The target is an Lrp/AsnC family transcriptional regulator from an Anaerolineae bacterium.

Target sequence: MAVKAYILVEVAIGRVAQVTQRIRELPNVIAADAVAGPYDVIAVVQAENAEEVGRLVMEKIHTISGVNYTLTCVAVSA

Starting minibinder sequence: SRVIEEARRELESAIRELKKQGADVDEELTLSAFQIVAEKAGERGDDEGIRAAARVFISLLERDFEAQLAQ

Modelled complex:
Amino acid sequence: MAVKAYILVEVAIGRVAQVTQRIRELPNVIAADAVAGPYDVIAVVQAENAEEVGRLVMEKIHTISGVNYTLTCVAVSA
Amino acid sequence: SRVIEEARRELESAIRELKKQGADVDEELTLSAFQIVAEKAGERGDDEGIRAAARVFISLLERDFEAQLAQ
């Protein structure tokens, strides 16, 4: 797997556990945990490149009911 | 912020220890993601949220390493 990224997710009140579990079930998601704080879920993902990370986020994570906002942190590798 | 700096040092220490154990940790990426979360919590005055963020990143790194070892 070529790149790793952290996905920072804000979730609607009352949906954190459901969203966390749905994210954990996705392919390419290594781990995800709920956090008490400004973001509700943090996920570690791995994909062939940054474009595929973006596709995973837009097509699979942001589409989960209860996801309000995502921010992708991905390495700019040399 | 002092709380962010303390939490960041805790994460840095955990990263150093994981690397000694053989973990493949992208320290710059991890610290950058932590900083985003910590600064947002700091804007709300949420010191507990800052500390919790560091512990969540540590846990995620540990799970990533466990998955690596299971292969």

All structures here are predicted, and every effect on binding is computed from those models rather than measured.

## Trial 1: positions 30, 40, 44 and 49

With T30Y, K40F, R44H and G49Y, predicted binding drops sharply from the starting design, which remains the parent, the design being edited. No reliable pose emerges. The edits remove binder T30's hydrogen bond to target Y6 and K40's salt bridge to target E10. They also add bulky rings, so crowding is plausible, but no single edit can be blamed.

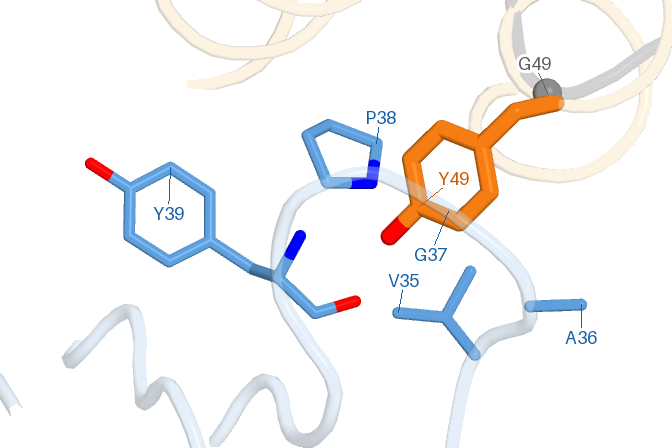
G49Y laid onto the parent's pose, with the old residue gray, the new one orange and target V35 through Y39 blue. The close-ups each come from a single predicted structure, whose polar contacts are dashed; some don't hold up in repeat predictions, and the text doesn't count them.

## Trial 2: position 30

The modelled interface after T30P is plausibly less stable. Proline still lies against target Y6, but it lacks threonine's hydroxyl and the hydrogen bond disappears. It also has no backbone NH to donate, which may strain the binder's second helix.

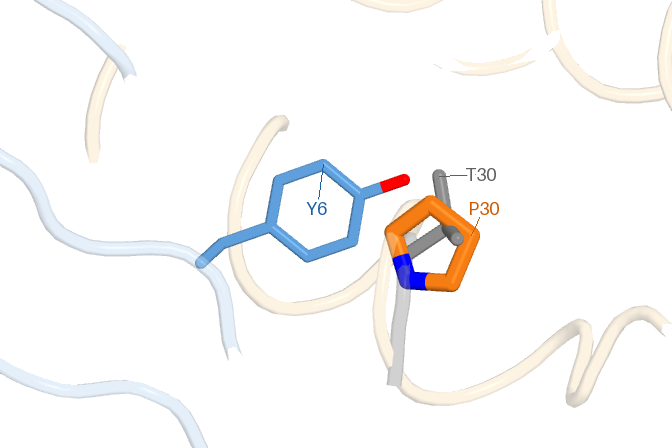
T30P beside target Y6.

## Trial 3: positions 16, 30, 44 and 56

R16E, T30S, R44E and V56A, placed in the parent, shift predicted binding very unfavorably, leaving the pose uncertain. In the parent, binder T30 rests on target Y6, R44 on target P38 and V56 on target V35 and I42, while R16 has no stable contact. Trimming positions 30 and 56 may loosen the packing, though the charge reversals could also matter.

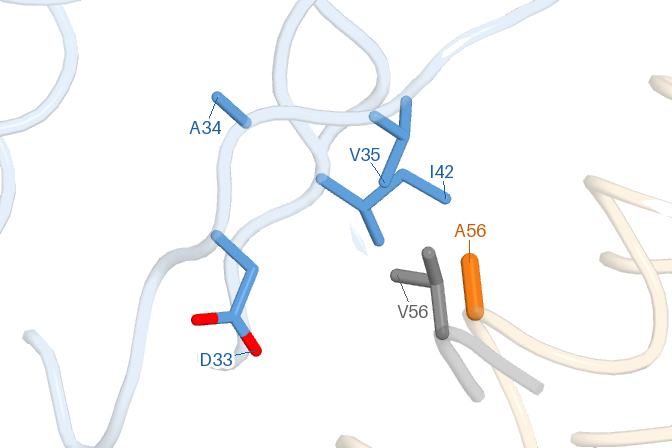
V56A with target D33, A34, V35 and I42.

## Trial 4: position 29

For the L29F variant, the computed result is a large loss of binding relative to the parent. Leucine nestles among target Y6, C73, V74 and A75, whereas the variant cannot be placed reliably. Both side chains are hydrophobic, so this patch probably cares about shape and accommodates a rigid ring poorly.

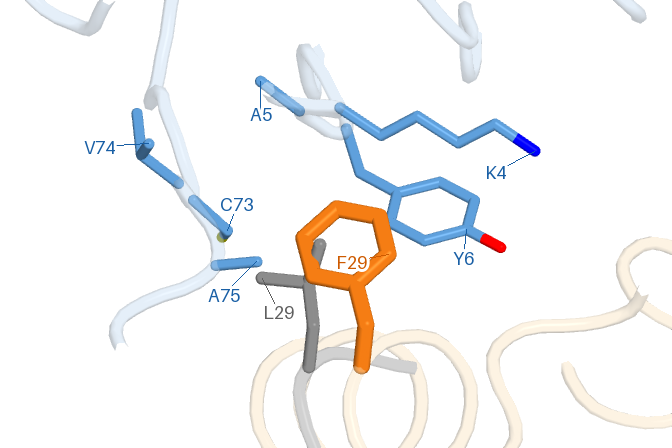
L29F with target Y6, C73, V74 and A75.

## Trial 5: positions 21, 46, 60 and 63

With Q21N, D46N, L60F and R63E, predicted binding suffers. Binder position 21 stays off the interface, N46 gains a hydrogen bond to the backbone of target A36, and F60 keeps leucine's neighbors. R63E gives up a salt bridge to target D33 and brings negative charge near it. That makes it a reasonable suspect, although it is not tested alone.

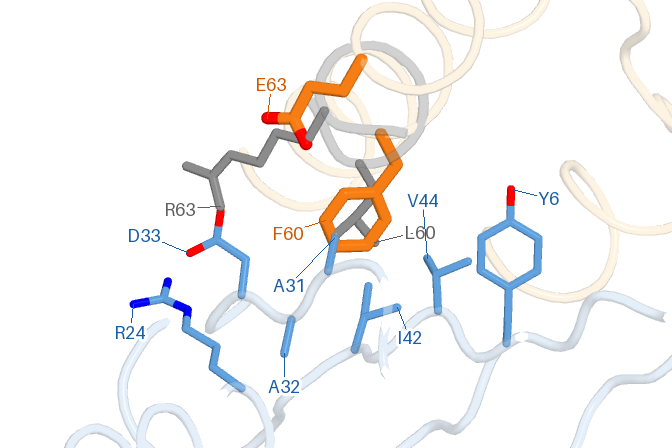
L60F and R63E with target R24, A31, A32, D33, I42 and V44.

## Trial 6: positions 26, 33, 44 and 59

Given D26F, A33V, R44K and S59A, expected binding drops. Binder F26 gains packing against target K4, Y6 and V44, and V33 reaches target L8. However, A59 cannot hydrogen bond to target D33, and K44 only grazes target P38. Binder I36 also loses target L8 and L71, and V56 loses target I42, suggesting that the new contacts come at the expense of the existing fit.

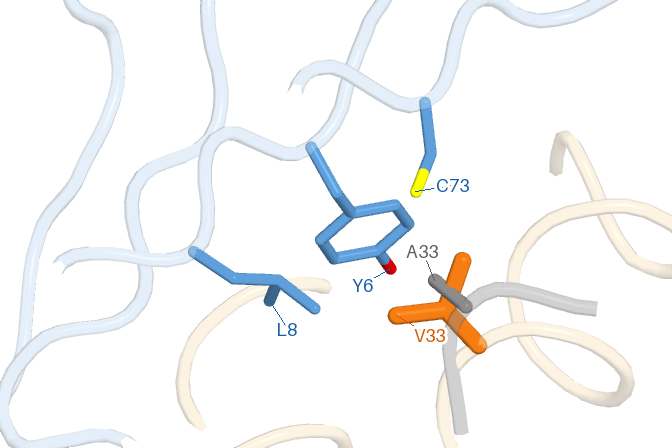
A33V with target Y6, L8 and C73.

## Trial 7: position 40

After K40R, the predicted interface is plausibly far less stable, with no dependable pose. The parent's lysine pairs with target E10 and lies along target P38 and Y39. Arginine keeps the charge, so its larger, flat end group may be the difficulty, but the contacts cannot confirm this.

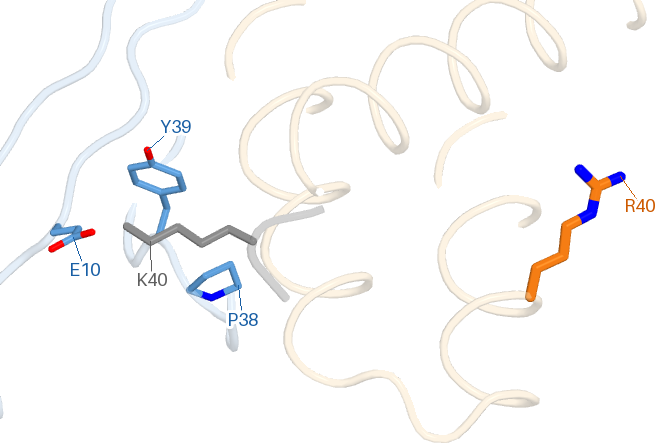
K40R laid onto the parent's pose, with target E10, P38 and Y39.

## Trial 8: position 59

S59R, placed in the parent, shifts predicted binding favorably. Serine's hydrogen bond to target D33 becomes a salt bridge, and binder R44 gains a hydrogen bond to the backbone of target G37. A long, positive side chain probably complements the aspartate better than a short, neutral one. S59R is carried forward in the new parent.

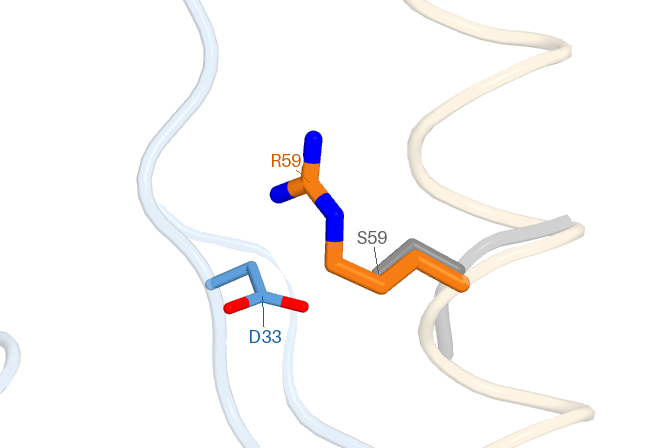
S59R beside target D33.

## Trial 9: positions 29, 30, 40 and 59

For L29I, T30I, K40M and R59H, the result is a large predicted loss against the new parent. The binder finds no convincing placement. I30 and M40 cannot reproduce the polar links to target Y6 and E10, and histidine, usually neutral, is a poor substitute for arginine opposite target D33. These losses may compound one another.

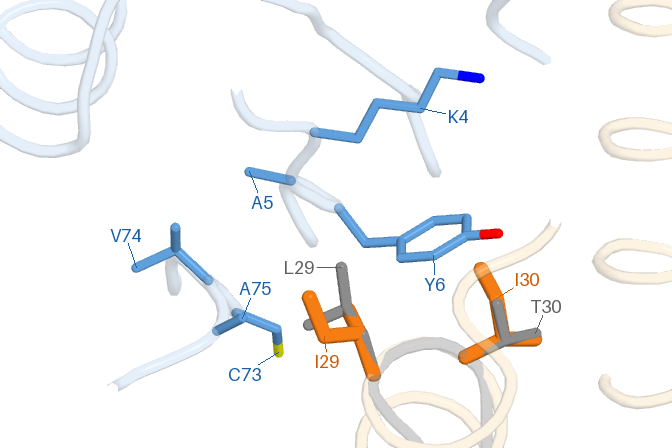
L29I and T30I laid onto the parent's pose, with target Y6, C73, V74 and A75.

## Trial 10: positions 29, 33, 44 and 60

With L29Q, A33H, R44A and L60F, computed binding suffers badly and the pose is unresolved. Binder L29 and A33 both sit against target Y6 and C73 in the parent, where a polar amide and a bulky ring plausibly fit poorly. R44A also removes the side chain reaching target G37 and P38. The share of L60F remains unknown.

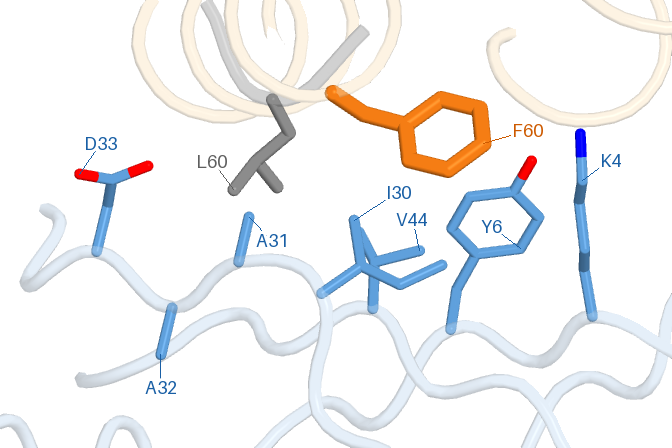
L60F with target I30, A31, A32, D33 and V44.

## Trial 11: positions 29, 37, 52 and 57

Given L29E, V37K, A52L and F57R, predicted binding drops steeply, without a trustworthy pose. In the parent, binder L29 and F57 flank target Y6, V37 meets target L8, and A52 just brushes target V35. Burying charges on this largely nonpolar surface means stripping away their water, a likely cause of the loss.

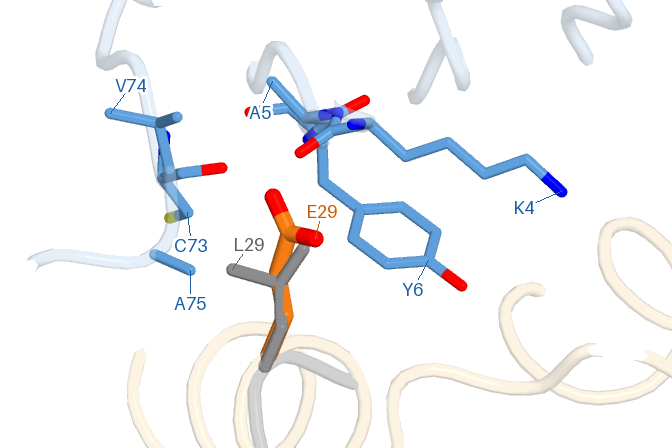
L29E laid onto the parent's pose, with target K4, Y6, C73 and V74.

## Trial 12: position 67

The modelled interface after A67V is plausibly less stable. Alanine only skims target I30, and valine makes no lasting contact. Farther away, binder R44 loses its hold on target G37 and P38. The binder may shift a little, but the local contacts do not explain why.

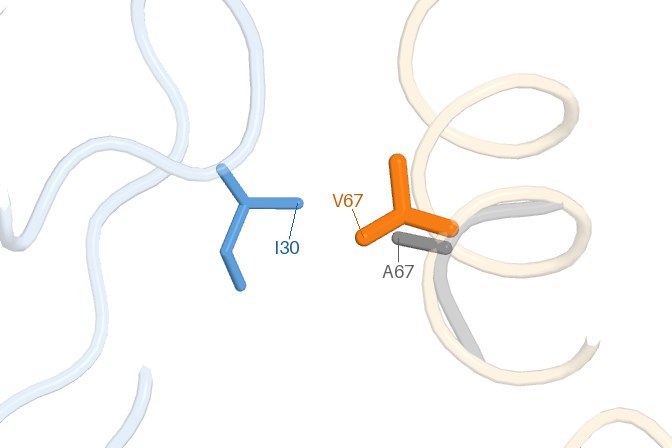
A67V with target I30.

## Trial 13: positions 29, 37, 40 and 44

Placing L29A, V37Q, K40M and R44Y in the parent shifts expected binding very unfavorably, and no clear pose results. Alanine is probably too short to cover target Y6, C73 and V74, while glutamine puts a polar group opposite target L8. The side chains that bond to target E10 and G37 are replaced too, so the causes cannot be separated.

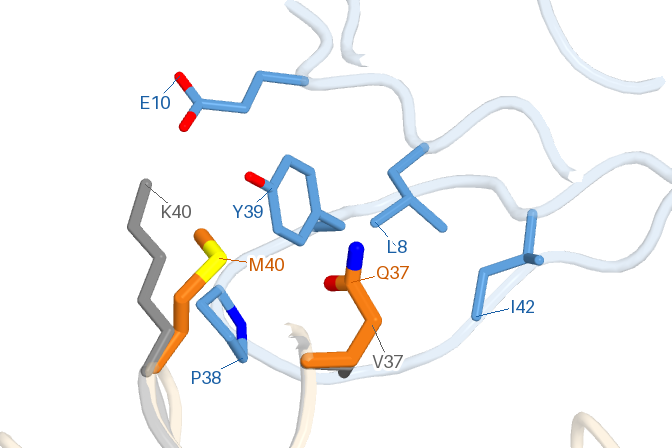
V37Q and K40M laid onto the parent's pose, with target L8, E10, P38, Y39 and I42.

## Trial 14: position 56

For V56W, the result is a large loss of predicted binding. Tryptophan retains target V35 and I42, reaches target Y6 and hydrogen bonds to target D33. Yet despite further new contacts nearby, binder T30 loses its packing against target Y6, and F57 loses target I42. The big ring appears to displace neighbors that already fit well.

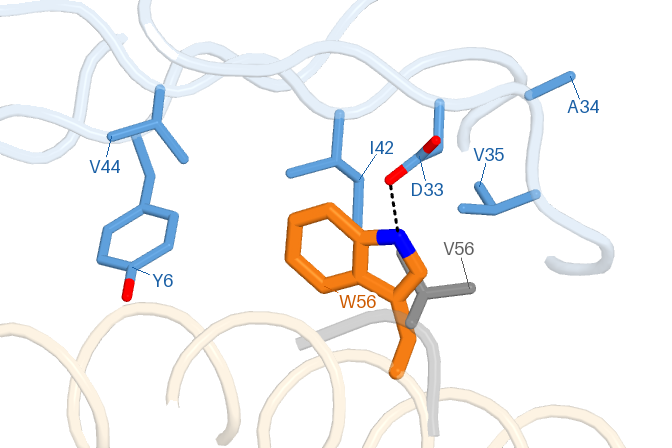
V56W with target Y6, D33, V35 and I42.

## Trial 15: position 68

With Q68E, computed binding suffers. Glutamine has no regular partner, while glutamate forms a salt bridge with target K4. Meanwhile, binder R44 loses its hydrogen bond to target G37. The new pair may add little because binder D64 already engages that lysine, though the cause of the decline is unclear.

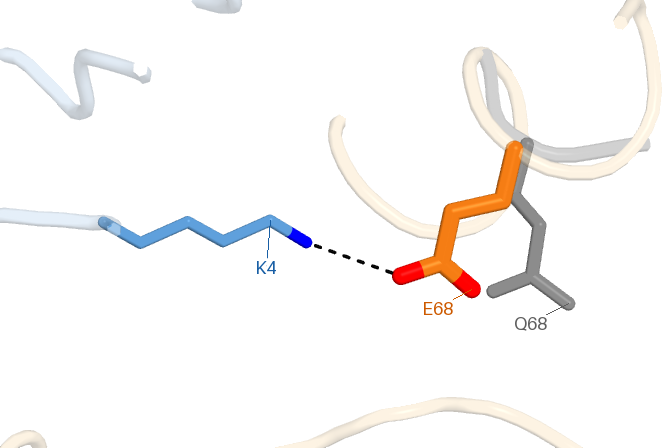
Q68E beside target K4.

## Trial 16: positions 5, 40, 62 and 63

Given E5R, K40A, E62R and R63K, predicted binding rises, and all four edits pass into the new parent. Binder R63 had been left touching only target A31, whereas K63 also forms a salt bridge with target D33, despite the like charge of target R24 nearby. A40 keeps target P38 but gives up target E10 and Y39. Binder positions 5 and 62 stay out of steady contact, though their added positive charge could act at a distance. No edit can be credited alone.

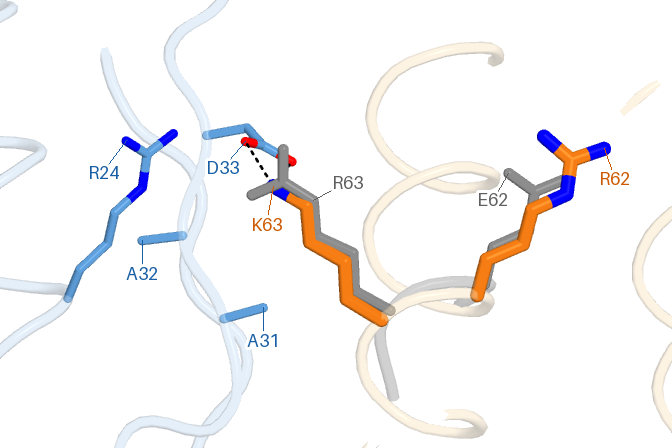
R63K and E62R with target R24, A31, A32 and D33.

## Trial 17: positions 20, 40, 56 and 63

After K20A, A40K, V56T and K63Q, the predicted interface is plausibly much less stable. Binder position 20 remains out of contact, and K40 recovers the salt bridge with target E10. However, the more polar T56 loses target I42, and Q63 offers target D33 only a neutral hydrogen bond. Restoring the old pair evidently does not rescue this combination.

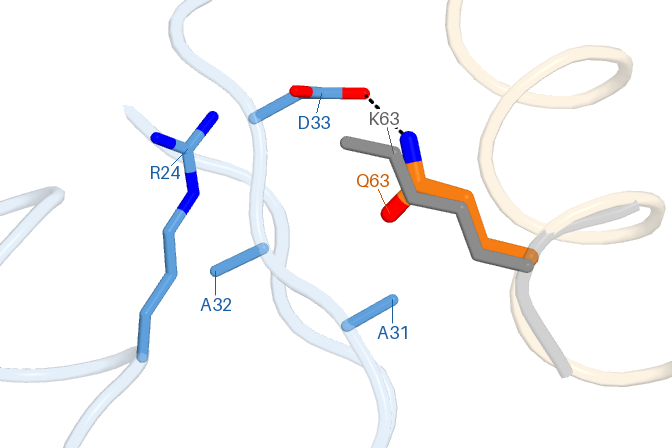
K63Q with target R24, A31, A32 and D33.

## What the predictions favor

The best design comes from trial 16. It carries E5R, K40A, S59R, E62R and R63K, and is predicted to bind far better than the start, with a confidently modelled interface.

Final sequence: SRVIREARRELESAIRELKKQGADVDEELTLSAFQIVAEAAGERGDDEGIRAAARVFIRLLRKDFEAQLAQ

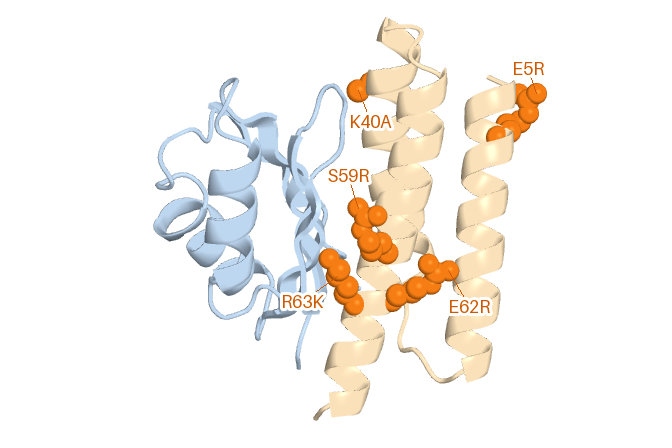
The final complex, with the target pale blue, the binder pale orange and side chains that differ from the start as orange spheres.

The predictions favor a closely fitted hydrophobic face laid across the target's strands. On the binder's second helix, L29 and small A33 cover target Y6 and C73, T30 hydrogen bonds to that tyrosine, and I36 and V37 cover target L8. On the third helix, V56, F57 and L60 gather around target I42.

Around this core, the models prefer positive side chains at binder positions 59 and 63, facing target D33, with the clearest evidence for R59. Binder D64 pairs with target K4, while A40 and R44 rest on target P38. The salt bridge to target E10 appears dispensable.

The predictions disfavor extra bulk at binder positions 29, 40 and 56, proline at 30 and, judging from combined edits, polar or charged replacements in the hydrophobic core. They also argue against gaining a new contact at the cost of packing already in place.